Engineer: The target is a DUF1492 domain-containing protein from Lactobacillus, and the site spans helices and the loop between them.

The target sequence is: MNINEKQTSKKVSNFMRSTINNLLNFTGNHLSDLKKPIACDIPNVDKDDPALKEYFYYLSVLDCIQKALANMTDPYKSIFMKRYIDKLTDEQVALKTNFSKTTVGRYAGYGAVEFSQRFIYYQRINHVSPVIDLIAYNK

The starting minibinder, 93 residues long, is: MSGLEKLSKKDRKQVIELAEFSIKLIRKAKELRENGNTAFAERLEKAIESNKEEIVKIAEKSGVDASALDELEDLDDLEAMLEEVVAELKALQ

How do they meet?

Analyst: Binder helices 1 and 2 cover a hydrophobic surface that includes target F26, L52, Y55, F56 and Y58, bordered by the polar N22, N25, D49 and E54. All structures and outcomes here are predictions from a modeled interface, not measurements.

Engineer: What happens with K24Y+L44W+K46H in the binder?

Analyst: K24 forms a salt bridge with target E54, L44 rests against target L52 and Y55, and K46 grazes target G28. The result is a large predicted loss. No reliable pose emerges. Losing the bridge or crowding position 44 could be responsible, but their effects can't be separated.

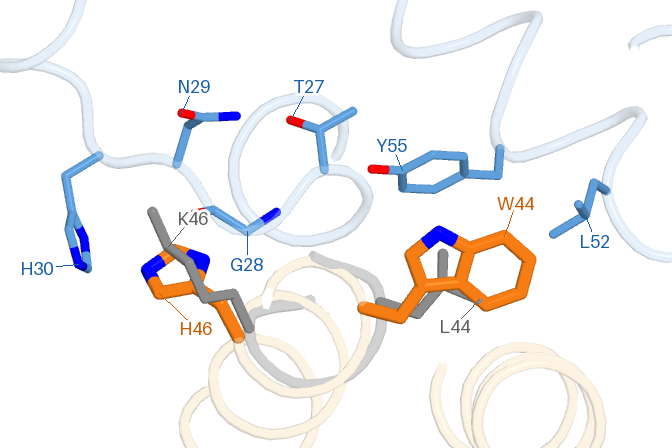
L44W and K46H are overlaid on the earlier pose near target G28, L52 and Y55, with old side chains gray, new ones orange and target residues blue. These views use one predicted model apiece and draw its polar contacts as dashes; some don't hold up in repeat predictions, and the text doesn't count them.

Engineer: And L25N+K46R+E54Y?

Analyst: L25 lies against target Y55, K46 brushes target G28, and binder E54 hydrogen-bonds to target N25. This variant ranks far worse. Binder N25 only skims target F26, R46 still brushes G28, and Y54 meets target N21 and N25, while binder S50 loses its packing there. Removing hydrophobic cover from Y55 is one plausible cost.

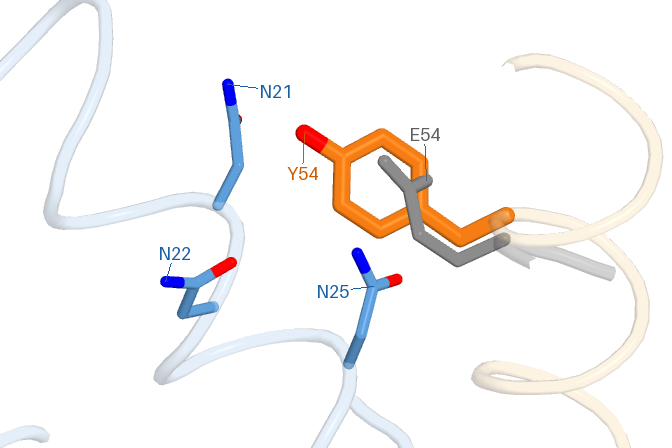
E54Y is shown with target N21, N22 and N25.

Engineer: What does A47L do alone?

Analyst: A47, on helix 2, sits against target T27. Leucine is predicted to destabilize the complex greatly. It contacts target Y55 instead and the pose shifts, costing helix 1 contacts with target N22, F26 and E54. The larger side chain probably doesn't fit the original arrangement.

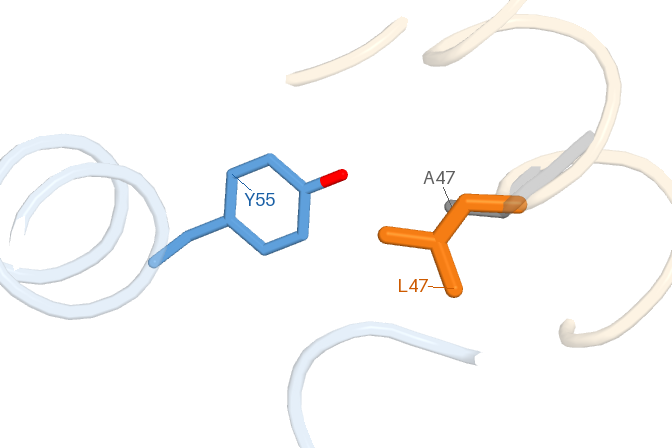
A47L is shown beside target Y55, with the old binder overlaid on the new pose.

Engineer: How about S67D?

Analyst: S67, on helix 3, has no lasting contact with the target. The change is predicted to be tolerated, with about the same rank. Aspartate makes no steady contact either, which likely explains it. The starting sequence remains the working design.

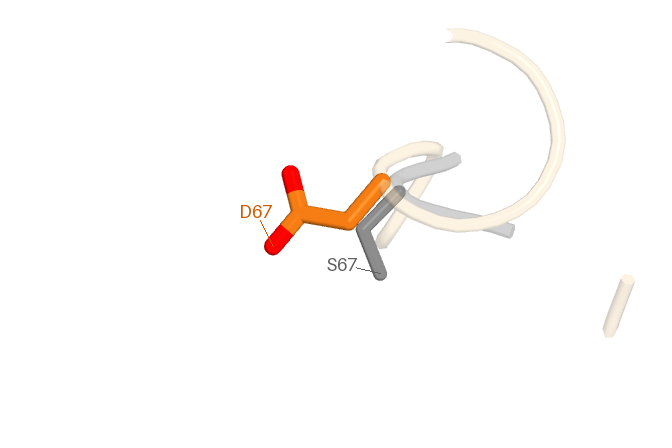
S67D is shown with no target residue close enough to draw.

Engineer: What comes of F21W+A47D+N51I?

Analyst: F21 nestles among target F26, E54, Y55 and Y58, A47 meets target T27, and N51 lightly touches target N25 and F26. The variant is expected to be a much weaker binder. W21 adds a hydrogen bond to the F26 backbone, D47 adds one to Y55, and I51 stays marginal, but binder E17, L44 and S50 lose packing. Confining a charge at position 47 may cost more than the new bonds repay.

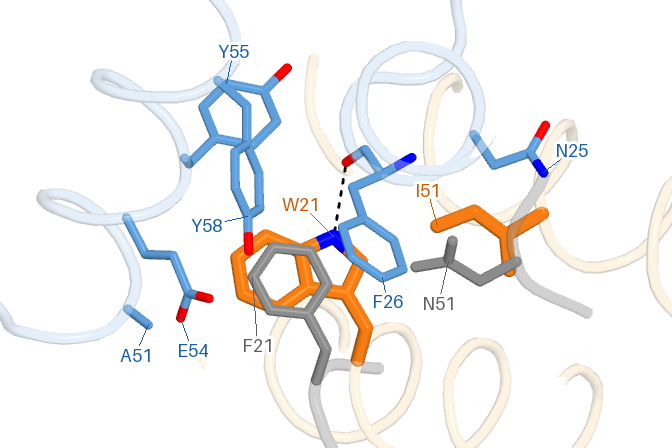
F21W and N51I are shown with target N25, F26, E54, Y55 and Y58.

Engineer: And A47Y?

Analyst: This swaps the methyl group against target T27 for an aromatic ring, and is predicted to be severely damaging. The binder finds no dependable pose, which again suggests too little room.

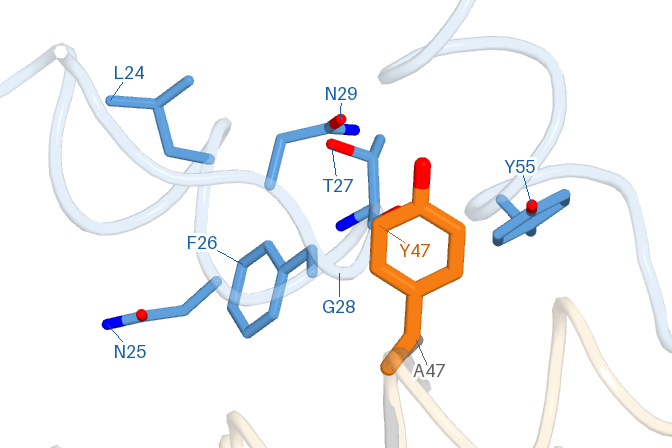
A47Y is overlaid on the earlier pose near target F26, T27 and Y55.

Engineer: What about E54N in the binder?

Analyst: The glutamate hydrogen-bonds to target N25. With asparagine the rank is essentially unchanged, and the change isn't kept. N54 hardly reaches N25, and helix 1 loses the Q14 hydrogen bond and E17 packing. However, binder S50 gains a bond to the N25 backbone and binder R43 packs against target A39, which may compensate.

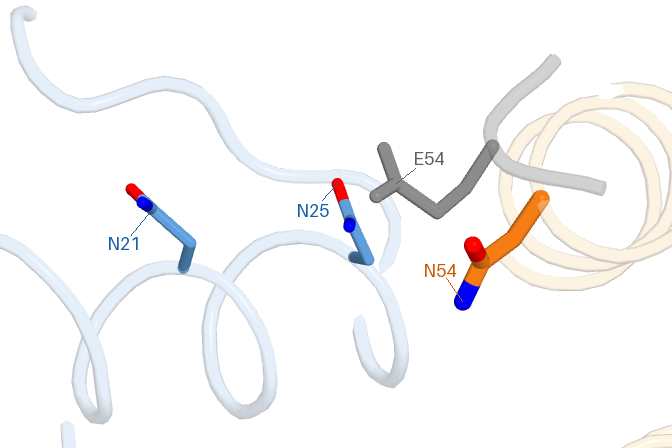
E54N is shown with target N21 and N25.

Engineer: How does N51R fare?

Analyst: N51 only grazes target N25 and F26. Arginine ranks worse. It lies against F26, but binder Q14, E17 and F21 lose contact with target N22, F26 and Y58, respectively. Its new contact seems to come at helix 1's expense.

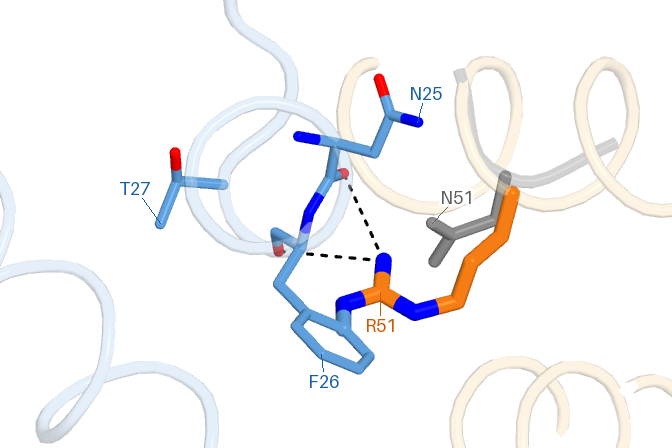
N51R is shown with target N25, F26 and T27.

Engineer: What does F21Q do?

Analyst: The ring on helix 1 contacts target F26, E54, Y55 and Y58. Replacing it brings no clear predicted gain or loss, and F21 stays. Glutamine retains only the F26 contact, so the contacts don't explain this tolerance.

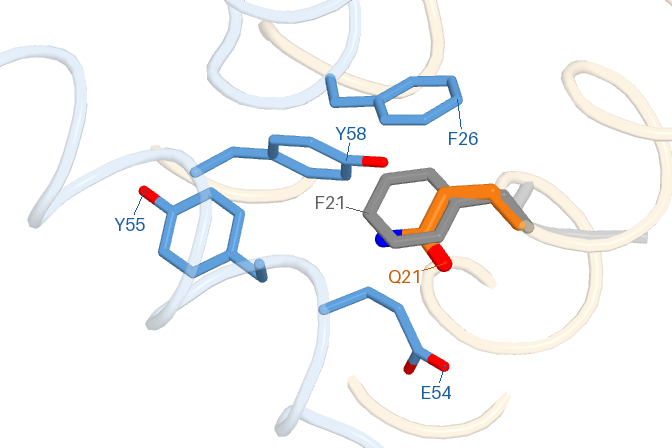
F21Q is shown among target F26, E54, Y55 and Y58.

Engineer: And Q14E+L44H+A47K?

Analyst: Q14 hydrogen-bonds to target N22, L44 contacts target L52 and Y55, and A47 meets target T27. Together the changes are predicted to destabilize the complex severely. There is no trustworthy pose to inspect. Polar or charged groups probably suit the packed positions 44 and 47 poorly, though no single change can be blamed.

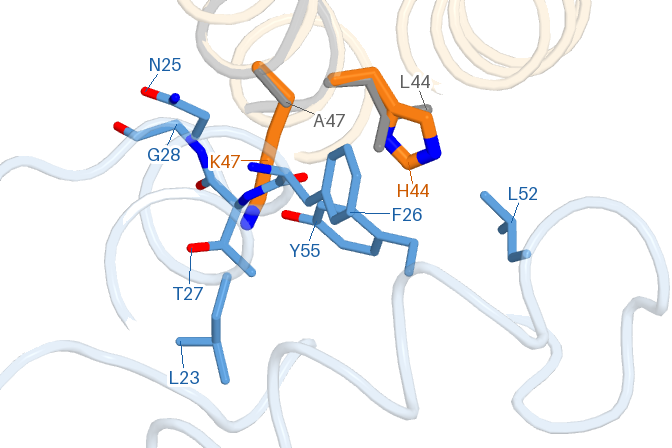
L44H and A47K are overlaid on the earlier pose near target T27, L52 and Y55.

Engineer: What about Q14N?

Analyst: It shortens the helix 1 side chain that bonds to target N22 by one methylene. This is a predicted gain, and N14 enters the working design. The hydrogen bond persists, and the only addition is a potentially repulsive approach of binder E31 to target D49. The shorter amide may hold its bond with less loss of flexibility, but the contacts don't establish that.

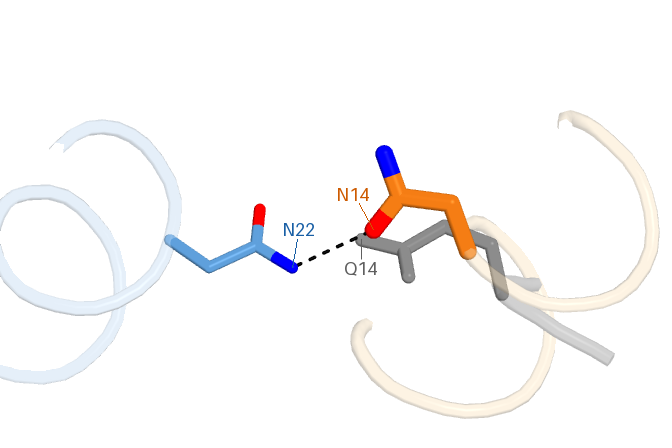
Q14N is shown beside target N22.

Engineer: How does R43H do on that design?

Analyst: Here R43 lightly touches target loop residues A39, C40 and D41, along with Y55 and L59. Histidine ranks far worse. It settles against target I42. Arginine's reach and its positive charge near D41 may matter more than its light contacts suggest.

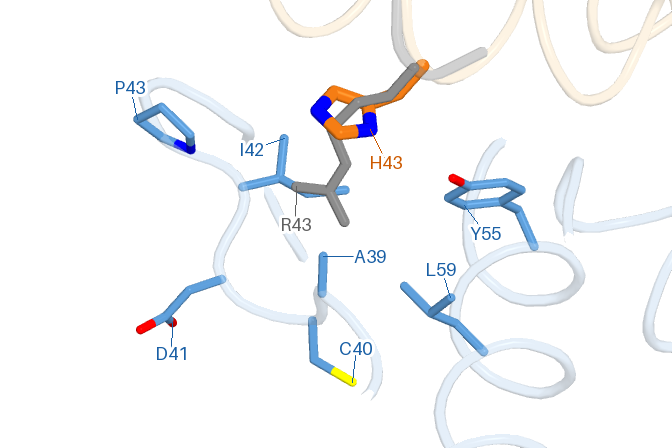
R43H is shown with target loop residues A39 to P43, plus Y55 and L59.

Engineer: And K28R?

Analyst: K28, on helix 1, forms a salt bridge with target D49 and leans on target L52. Arginine is predicted to be tolerated without advantage, so lysine stays. R28 keeps both interactions and adds packing against D49, while binder E31 no longer sits near that acid. Either positive side chain appears to serve.

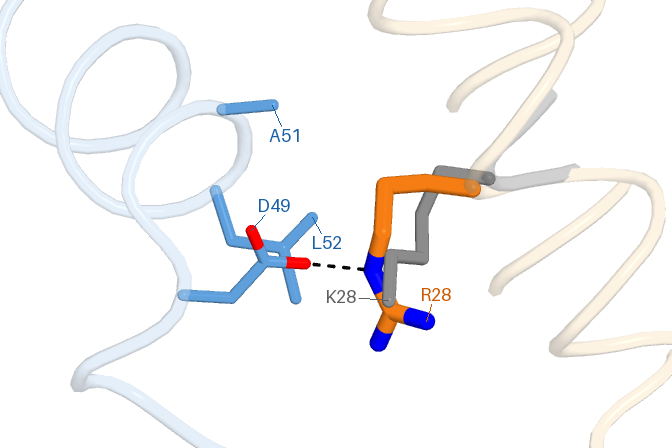
K28R is shown with target D49, A51 and L52.

Engineer: What happens with N14I?

Analyst: N14 hydrogen-bonds to target N22. The isoleucine variant is expected to be a weaker binder. I14 has no steady partner, although binder N51 gains packing against target F26. A hydrocarbon side chain can't make the hydrogen bond, which is a likely cost.

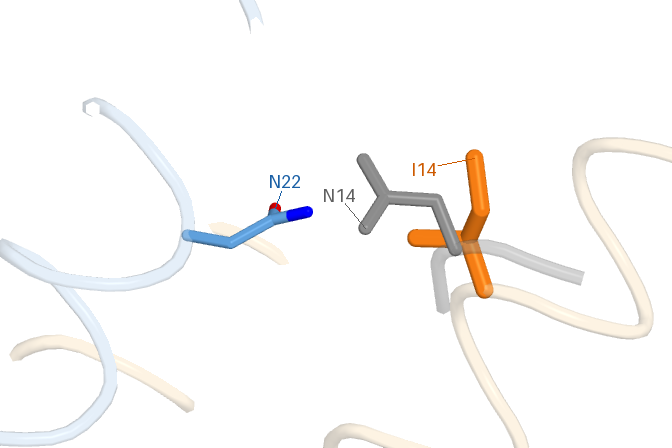
N14I is shown beside target N22.

Engineer: What about F40L?

Analyst: F40, on helix 2, contacts target P43, V45, L52, Y55 and F56. Leucine is predicted to be advantageous and joins N14 in the working design. It keeps V45, L52 and F56, and binder E31 is no longer close to target D49. A smaller hydrophobic group may fit this patch more comfortably despite touching less of it.

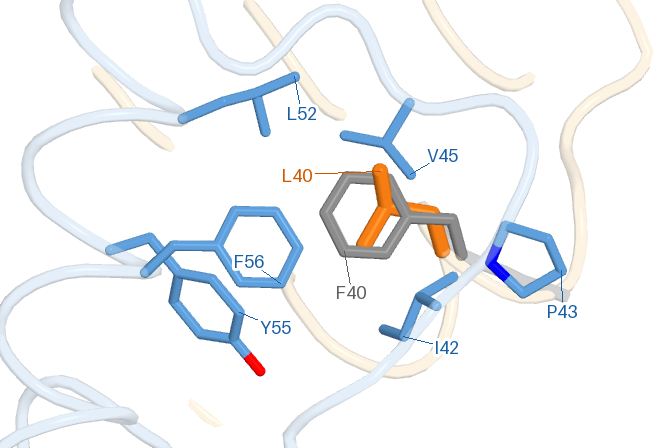
F40L is shown with target P43, V45, L52, Y55 and F56.

Engineer: How does A47Y fare with N14 and L40 in place?

Analyst: A47 still rests against target T27. Tyrosine again gives a large predicted loss. No convincing pose forms, so the retained changes apparently open no room for a ring.

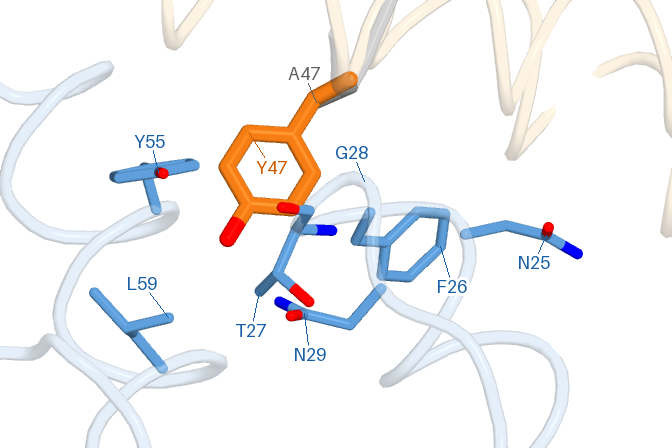
A47Y is overlaid on the earlier pose near target T27, G28, Y55 and L59.

Engineer: And L44I+A47V+N51A?

Analyst: L44 contacts target L52 and Y55, A47 meets target T27, and N51 now lies against target N25. The combination ranks far worse. I44 keeps its partners, V47 additionally reaches target F26 and Y55, and A51 scarcely touches N25. Binder N14 loses its hydrogen bond, and binder L25 and S50 lose packing. Even valine may be too large at 47, though this round doesn't isolate it.

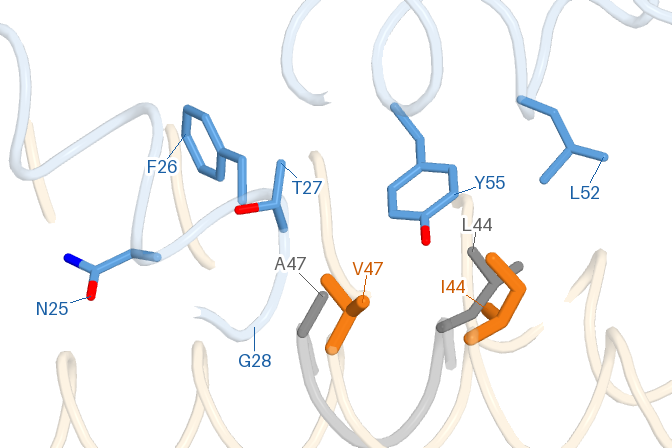
A47V and L44I are shown with target F26, T27, L52 and Y55.

Engineer: What does F21Q do in the current working design?

Analyst: F21 still sits among target F26, E54, Y55 and Y58. This time the change is predicted to be highly damaging. Q21 merely brushes E54 and Y55. Binder L25 loses target Y55 and binder L40 loses target L52, despite new contacts with target A51 and I42. With N14 and L40 present, the interface seems to depend more on the ring, so tolerance in one design needn't carry over to another.

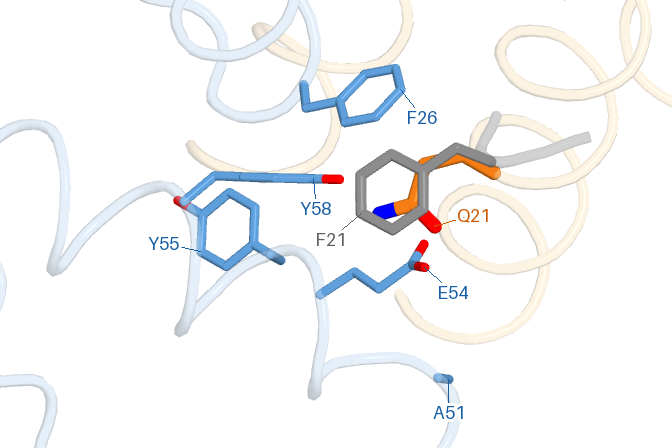
F21Q is shown with target F26, A51, E54, Y55 and Y58.

Engineer: What about D11Q+N51M+A68E?

Analyst: D11 on helix 1 and A68 on helix 3 have no steady target partners, while N51 rests against target N25. The set is predicted to stabilize the complex and is carried forward. M51 contacts both N25 and F26, while Q11 and E68 stay out of steady contact. Methionine's flexible, nonpolar chain plausibly suits the F26 ring, but the other two changes could also contribute.

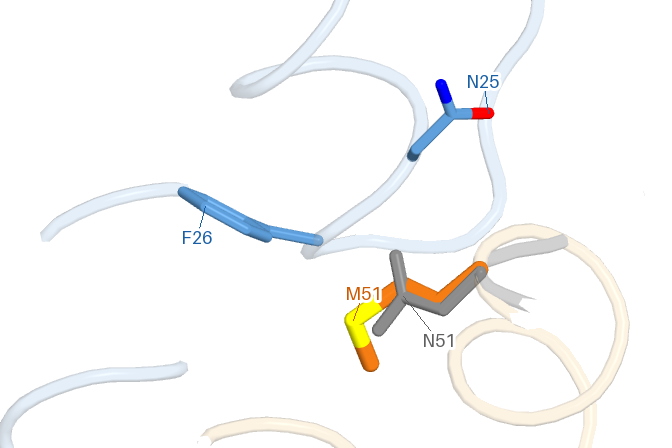
N51M is shown with target N25 and F26.

Engineer: Which design is best overall?

Analyst: The one carrying D11Q+Q14N+F40L+N51M+A68E. It ranks far better than the start, and its interface is predicted with confidence.

Its sequence is: MSGLEKLSKKQRKNVIELAEFSIKLIRKAKELRENGNTALAERLEKAIESMKEEIVKIAEKSGVDASELDELEDLDDLEAMLEEVVAELKALQ

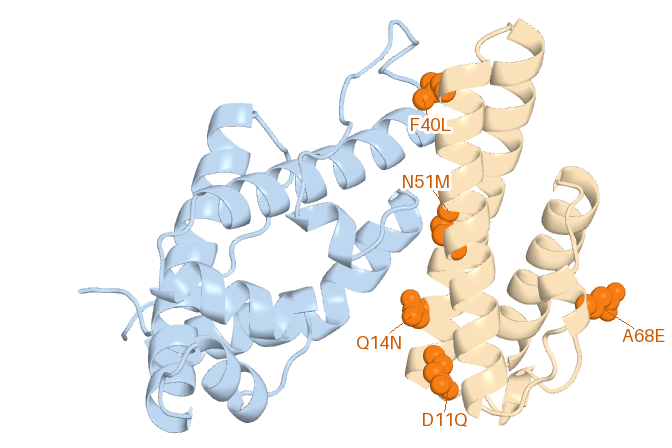
The whole final complex is shown with the target pale blue, the binder pale orange and side chains that differ from the start as orange spheres.

Engineer: So what does this target want from a binder?

Analyst: The predictions favor a closely fitted hydrophobic center. On binder helix 1, L18, F21 and L25 cover the target's aromatic F26, Y55 and Y58. On helix 2, leucines at 40 and 44 meet the patch around target V45, L52 and Y55, alanine at 47 fits against target T27, and methionine at 51 spans target N25 and F26, though its support comes only from a combined change.

Around that center, they favor a short amide at binder position 14 for target N22, lysine at 24 for target E54, lysine or arginine at 28 for target D49, and serine at 50 for target N25. Arginine is preferred to histidine at 43, and in the final model it bonds to the backbone of target A39 and D41. Binder positions 54 and 67 tolerate asparagine and aspartate, respectively.

The predictions argue most consistently against enlarging A47, since every variant that does so ranks far worse. They also disfavor isoleucine at 14, arginine at 51, and glutamine at 21 once N14 and L40 are present. Several variants that add a contact give up others and rank worse, so the favored side chains are those that let both helices stay seated.